The starting design is a nanobody that sits against a helical patch of its target, the killer suppression protein HigA from Hyphomicrobiales, and reaches onto the adjoining loops.

Target sequence: MELAFETFELRSICERRRAATAAIGQAAARELEQRLADLVASDDVEMLSTLFPGEILDRTPTERSIRLQAGYDIIFCASHVKTPKLPCGATDWANVSRIRITGIEPVHG

Starting nanobody: DVQLVESGGGLVQPGGSLRLSCAASESLSPSKAMAWYRQGPGEQRELVAVIFTLDTIGYADSVKGRFTISRDNAKNMVYLLMSNLRPEDTAVYYCNRSSKGPWGQGTQVTVSS

The predicted pose of the binder on its target:
Amino acid sequence: MELAFETFELRSICERRRAATAAIGQAAARELEQRLADLVASDDVEMLSTLFPGEILDRTPTERSIRLQAGYDIIFCASHVKTPKLPCGATDWANVSRIRITGIEPVHG
Amino acid sequence: DVQLVESGGGLVQPGGSLRLSCAASESLSPSKAMAWYRQGPGEQRELVAVIFTLDTIGYADSVKGRFTISRDNAKNMVYLLMSNLRPEDTAVYYCNRSSKGPWGQGTQVTVSS
């Protein structure tokens, strides 16, 4: 799966361990690195969703998140030139092979 | 273009063990995940186990603790060691990199008294 990043800052956090640690702490940075490697290794999001139930969450019809145990959500959307869609207009995740990281947010609670 | 050939299936008694093998027709990138799926009689194909590039390994709840996935990159092989087999494990087993095929012929595992 191919990854893109909404901003230069998100790219830096996702690609550089020191930047990730500064932004979200060491535990979350390690989890982030591992989950991003798993995404790159996978040909589709459904493999990860099946394997890690409760970690891949639907947020909106077009956005999903990966919930890290260290208390952060990694938010992403499909990043195709023409995004695969279901008849209802929601993203057809089974056919998504390119995603863009759009945010990293602390989990409230 | 990569062809995956499953082998090692057979007939075993409940509580028995089998090791399934997945041979790739060309070198598999060590950065790509590999998975085992199975399809029982009249059932949909389901994910059984996955091995990722950082040794992240996941199992379906139904096989957790009984099945072990591993890979040997030097031999372009992925394995599924199945222990304490149950009749419910009877299925055709497939290896793949994706949930969307193409699928090989698979290897039949039958657990029966």

Residues are numbered sequentially along each chain, without an antibody numbering scheme. All structures here are computed, and every change in binding is a prediction rather than a measurement.

In the binder's CDR1, Lys32 and Ala33 rest on target Ala41, with a backbone-to-backbone hydrogen bond from Ala33. Framework Leu47 lies against target Thr50. In CDR2, Val50 covers target Met47 and Leu51, while Phe52, Leu54 and Thr56 spread over a surface that includes target Gln34, Asp38 and Phe52. In CDR3, Ser99 hydrogen-bonds to target Asp44 and Lys100 leans on target Ala94. Each mutant is built on, and compared with, the best design so far, called the reference.

S31K/S99R/K100R ranks higher than the start. Binder Arg99 turns the serine's hydrogen bond with target Asp44 into a salt bridge and also reaches the backbone of target Ala94. The other new residues make only glancing contact, Lys31 with target Val40 and Ala41, and Arg100 with target Asp43 and Asn95. A long, positive side chain suits this acidic loop, making Arg99 the likeliest contributor. All three mutations enter the reference.

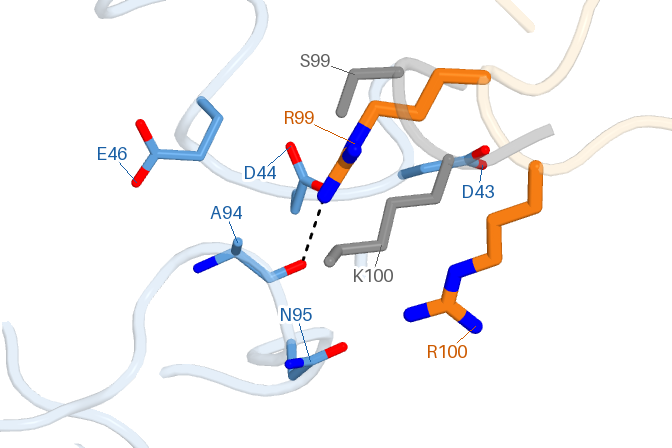
K100R and S99R near target Asp43, Asp44 and Ala94, with old side chains in gray, new ones in orange and target residues in blue. Throughout, dashed lines are the polar contacts of just the one model drawn; a bond that most other predictions lack is treated as absent in the text.

T53R/G58H/R100H is a far poorer predicted binder and has no reliable placement on the target. All three binder positions make only marginal contact in the reference, so lost contacts explain little. Larger side chains at 53 and 58 may crowd CDR2, and histidine at 100 gives up most of the positive charge.

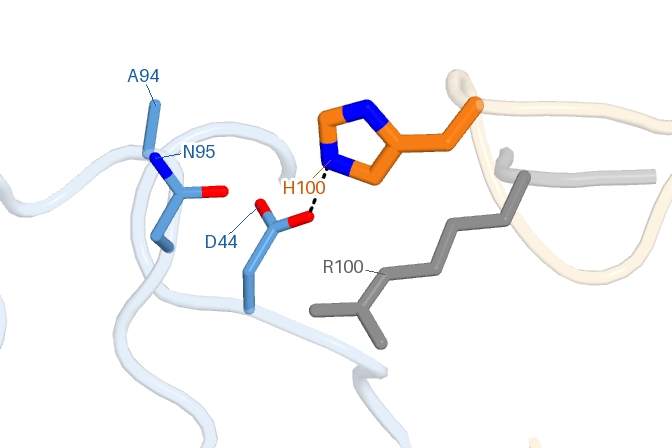
R100H beside target Asp44, Ala94 and Asn95.

With A35S/F52E/G58P/R100G, predicted affinity decreases sharply, and the complex cannot be modelled with confidence. Binder Phe52 lies against target Asp38, Met47 and Leu48 in the reference. Glutamate there would bring a negative charge next to an aspartate and two hydrophobic residues. That is a plausible cause, though proline at 58 could also distort the backbone.

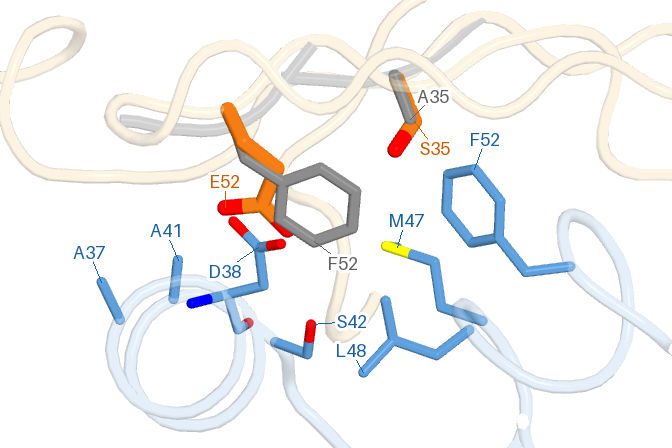
F52E and A35S, laid onto the reference pose, near target Asp38, Met47 and Leu48.

K32L/A33S ranks far worse, leaving the binding position uncertain. In the current reference, binder Lys32 forms a salt bridge with target Asp43, which leucine cannot make. Ala33 sits against target Ala41, where serine would add a polar group to a close contact. Either change could matter.

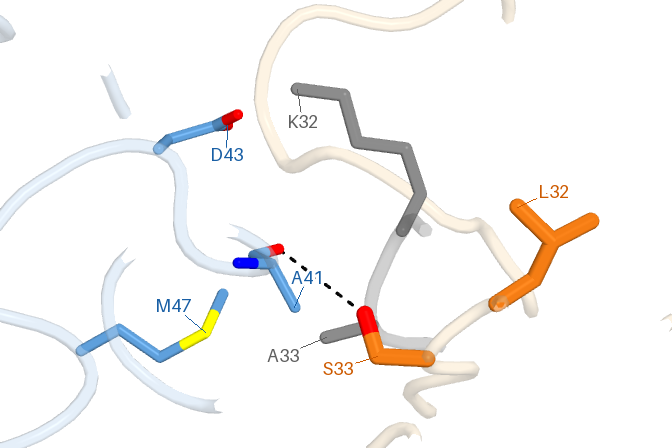
A33S and K32L with target Ala41, Asp43 and Met47.

I57N/S98R makes the modelled interaction much stronger. Binder Arg98 lies against target Asp43, replacing the serine's hydrogen bond, while Asn57 only grazes target Leu51. The whole nanobody also shifts. Its Leu47, Val50 and Phe52 gain contacts with target Glu46, Thr50 and Ala41, respectively, and some older contacts go, including the hydrogen bond from binder Thr56 to target Gln34. Extra positive charge by the acidic loop and the new seating may both help. This mutant becomes the reference.

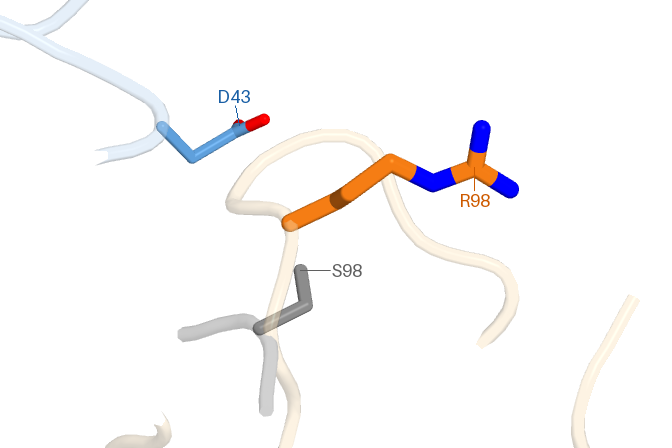
S98R next to target Asp43.

A33S/R98S ranks far lower. Binder Ser33 still hydrogen-bonds to the backbone of target Ala41, and Ser98 recovers its bond to target Asp43. A hydrogen bond at 98 therefore does not guarantee a good result. Because Asn57 is still present, the drop hints that Arg98 matters, but Ser33 could be responsible too.

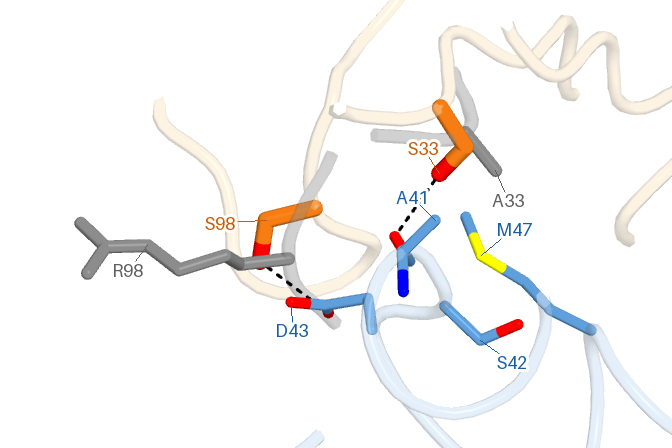
A33S and R98S near target Ala41 and Asp43.

K32L/V50T/F52L/T56I is a better predicted binder. Binder Leu32 gives up a hydrogen bond to the backbone of target Val40. Binder Thr50 keeps the valine's contacts with target Met47, Thr50 and Leu51, and Leu52 keeps target Ala41 while leaving Asp38. Ile56 offers target Leu51 and Phe52 a more hydrophobic partner than threonine did. Elsewhere, binder Ala33 gains contact with target Met47, and Arg97 and Arg99 gain salt bridges with target Asp43 and Asp44.

The benefit may come from this combination of nonpolar fit and charge pairing. All four mutations are carried forward, including K32L, which is evidently tolerated in this setting despite its earlier showing alongside A33S.

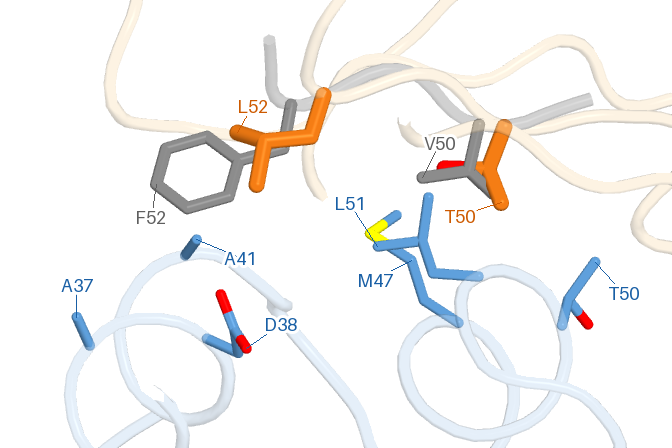
V50T and F52L among target Ala41, Met47, Thr50 and Leu51.

For Y59S/R98K/R99W, predicted affinity decreases steeply and no dependable pose emerges. In the reference, binder Arg99 forms salt bridges with target Asp44 and Glu46 and holds Ala94 through packing and a backbone hydrogen bond. Tryptophan is bulky and uncharged, so it could not reproduce that network, although the changes at 59 and 98 may add to the loss.

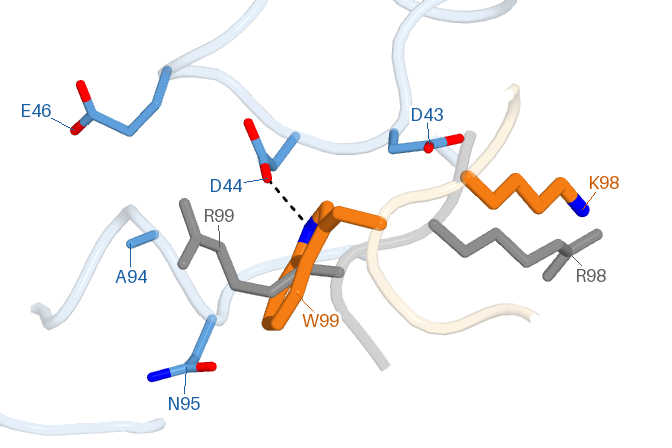
R99W and R98K by target Asp43, Asp44, Glu46 and Ala94.

K31R/I51V/G58D/R97K ranks much worse, with no convincing docking. Three of these mutations look conservative, but lysine at 97 may not match the geometry of the arginine's salt bridge with target Asp43. The more drastic G58D places a charge where binder glycine skims target Thr50 and Leu51.

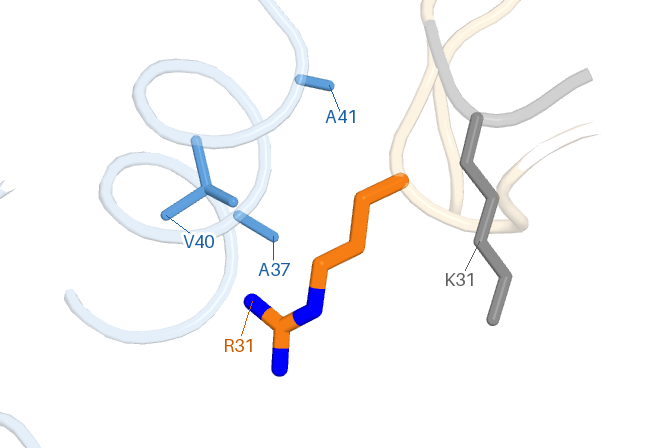
K31R near target Ala37, Val40 and Ala41.

L32F/L52I/I56V leaves predicted affinity about the same. Binder Phe32 settles onto target Ala41, and Ile52 adds a contact with target Leu51, which the shorter Val56 gives up. Binder Leu47 takes over from Ala33 in touching target Met47, and the salt bridge from Arg97 to target Asp43 disappears. Gains and losses seem to balance, suggesting some freedom among hydrophobic side chains here. The reference is unchanged.

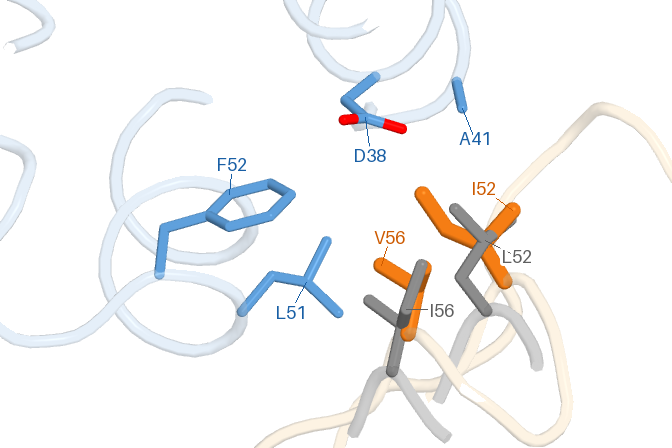
L52I and I56V with target Ala41, Leu51 and Phe52.

T50P/G58T/Y59H/R97T weakens the modelled interaction greatly, and its geometry becomes uncertain. Binder Thr50 sits centrally, against target Met47, Thr50 and Leu51. Proline removes a backbone hydrogen-bond donor and could disrupt the strand that presents this residue. Threonine at 97 also removes a charge beside target Asp43.

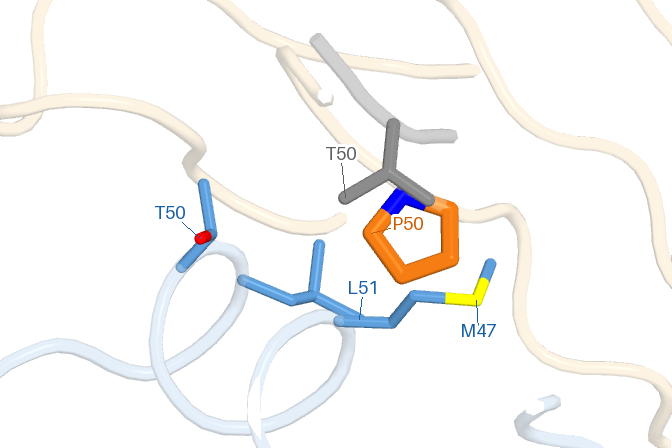
T50P facing target Met47, Thr50 and Leu51.

L52W/N57R/Y59F is a much poorer predicted binder, without a trustworthy pose. Leucine, isoleucine and phenylalanine have all been accommodated at binder position 52, near target Ala41, but tryptophan may be too large. Binder Asn57 and Tyr59 only brush the target, so their contacts offer little explanation.

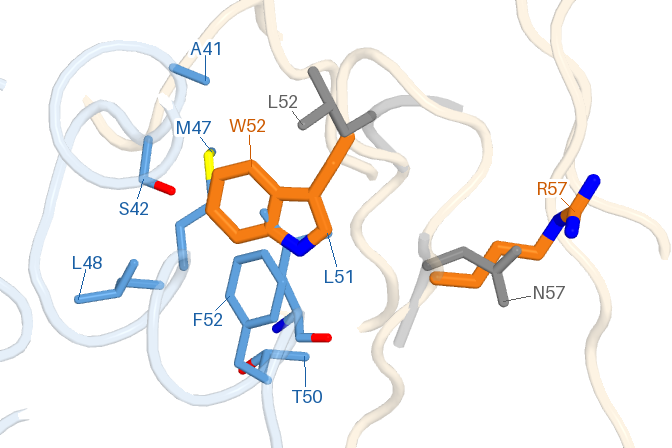
L52W and N57R, laid onto the reference pose, near target Ala41, Thr50 and Leu51.

K31I/A33M/Y59T/R97M ranks far lower and finds no clear seat on the target. The backbone bond from binder Ala33 to target Ala41 holds the chains close, probably leaving little room for methionine. The mutant also strips positive charge from binder positions 31 and 97, the latter paired with target Asp43.

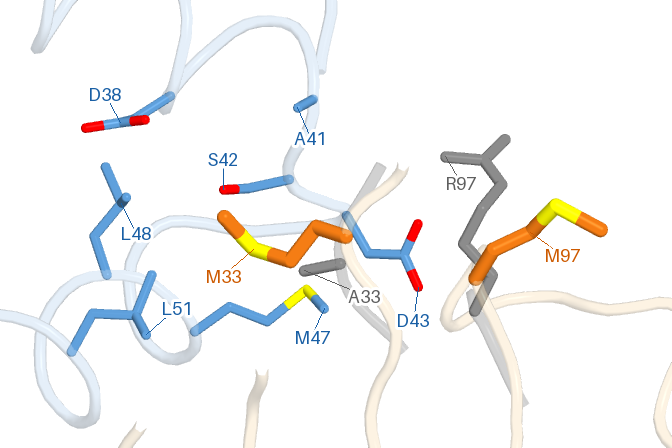
A33M and R97M near target Ala41, Asp43 and Met47.

With T50V/I56T/R99S, predicted affinity decreases. All three binder positions return to their starting residues. Val50 makes the same contacts as threonine, but Thr56 loses target Leu51. Ser99 hydrogen-bonds to target Asp43 and Asp44 in place of the arginine's salt bridges and hold on Ala94, and binder Arg97 and Arg98 both let go of Asp43. Neutral hydrogen bonds appear to be an incomplete substitute for charge pairing, though the reduced packing at 56 may also count.

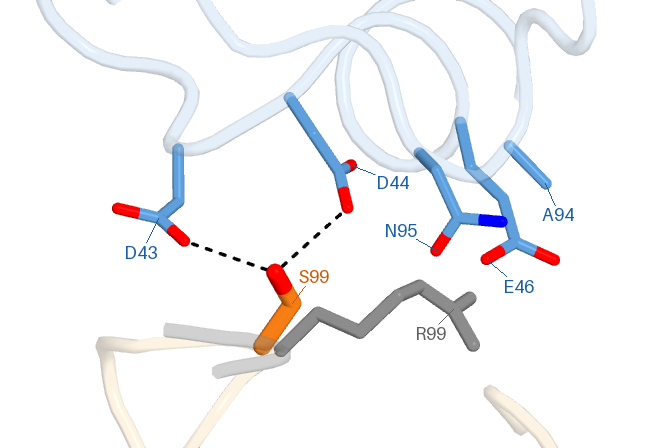
R99S with target Asp43, Asp44, Glu46 and Ala94.

I56P/Y59G/R97T ranks far worse, and its placement is unresolved. Proline replaces the binder isoleucine that covers target Leu51 and Phe52, glycine at 59 may loosen the neighbouring backbone, and threonine at 97 cannot form a salt bridge with target Asp43. Any of these could contribute.

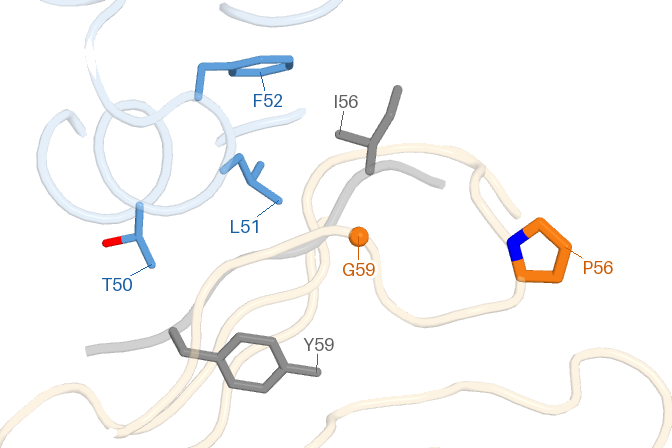
I56P and Y59G, laid onto the reference pose, by target Thr50, Leu51 and Phe52.

R98K/R99S makes the modelled interaction far weaker, with no well-defined complex. Both mutations fall in CDR3, which points to the importance of the binder arginines facing target Asp43, Asp44 and Glu46. Ser99 was compatible with a defined pose when Arg98 remained, so lysine may be a poor stand-in at 98, at least once Arg99 is gone.

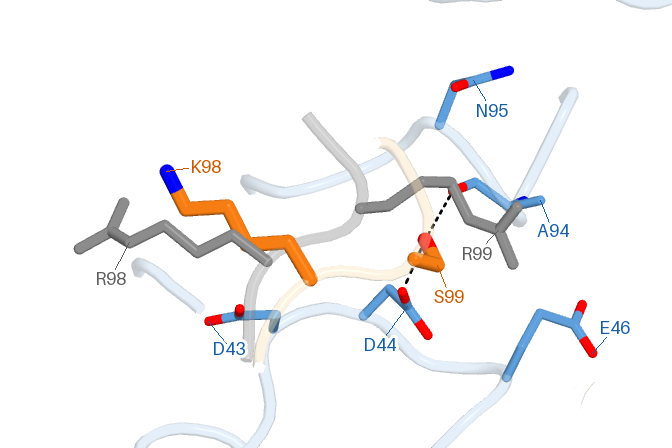
R99S and R98K facing target Asp43, Asp44 and Glu46.

A33M/I56L is a far poorer predicted binder and cannot be placed reliably. Methionine at binder position 33 again seems likely to crowd target Ala41 and Met47. Leucine at 56 stays hydrophobic, but lacks the branch near the backbone shared by threonine, valine and isoleucine, so shape may matter there as well.

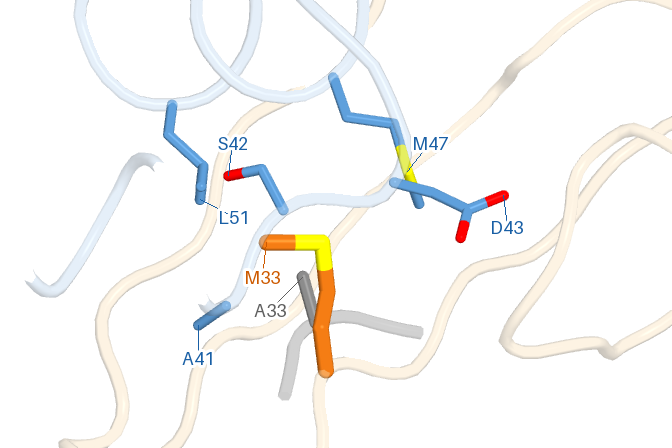
A33M near target Ala41, Met47 and Leu51.

K31N/I51P ranks much lower, and the pose is again in doubt. Binder Lys31 and Ile51 make only faint contact with target Ala41 and Leu51, so the contacts do not explain the drop. Proline might disturb the strand between the interface residues at binder positions 50 and 52.

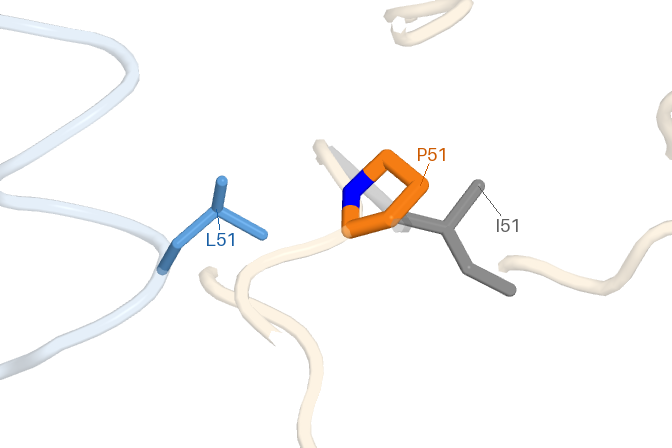
I51P, laid onto the reference pose, beside target Leu51.

For K31W/L32V, predicted affinity decreases greatly and no credible arrangement is found. Both original binder residues merely skirt the target around Val40 and Ala41, leaving the cause unclear. Added bulk, lost charge or a reshaped CDR1 might disturb the adjacent backbone bond of binder Ala33.

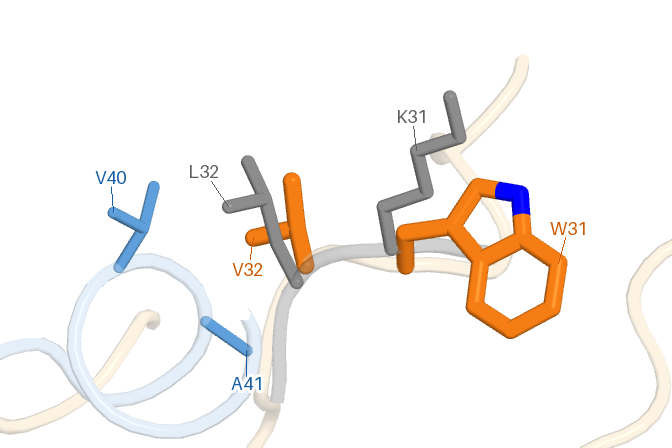
K31W and L32V, laid onto the reference pose, near target Val40 and Ala41.

The best design overall is the reference reached with K32L/V50T/F52L/T56I. It carries S31K/K32L/V50T/F52L/T56I/I57N/S98R/S99R/K100R, ranks far higher than the start and has a confidently predicted interface.

Final nanobody: DVQLVESGGGLVQPGGSLRLSCAASESLSPKLAMAWYRQGPGEQRELVATILTLDINGYADSVKGRFTISRDNAKNMVYLLMSNLRPEDTAVYYCNRRRRGPWGQGTQVTVSS

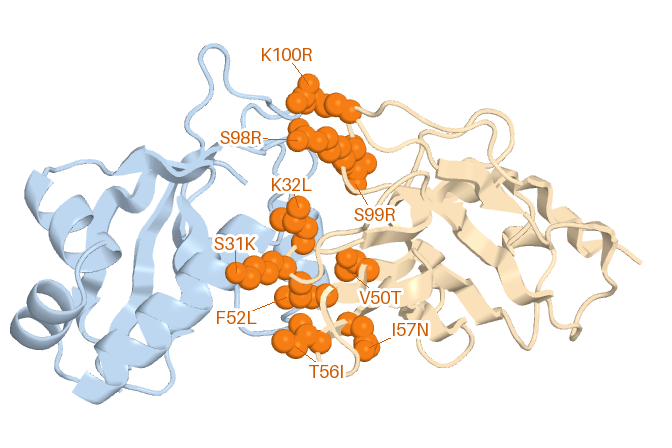
The final complex, with the target in pale blue, the binder in pale orange and side chains that differ from the start as orange spheres.

For this target, the predictions favor positive charge beside a compact, mostly nonpolar contact. Arginines at binder positions 97, 98 and 99 meet target Asp43, Asp44 and Glu46, with Arg99 also holding Ala94. A small alanine at 33 fits the close backbone bond to target Ala41. Binder Leu47, threonine or valine at 50, leucine or isoleucine at 52, and isoleucine or valine at 56 cover the helical surface around target Ala41, Met47, Thr50 and Leu51, out to Phe52.

The predictions disfavor replacing those arginines, even with lysine, enlarging binder Ala33, putting negative charge or great bulk at 52, and introducing proline into CDR2. Binder Gly58 and Tyr59 also seem best left alone despite their slight contacts. Since every mutant combines mutations, these preferences are inferred from patterns, and none is established for a single residue.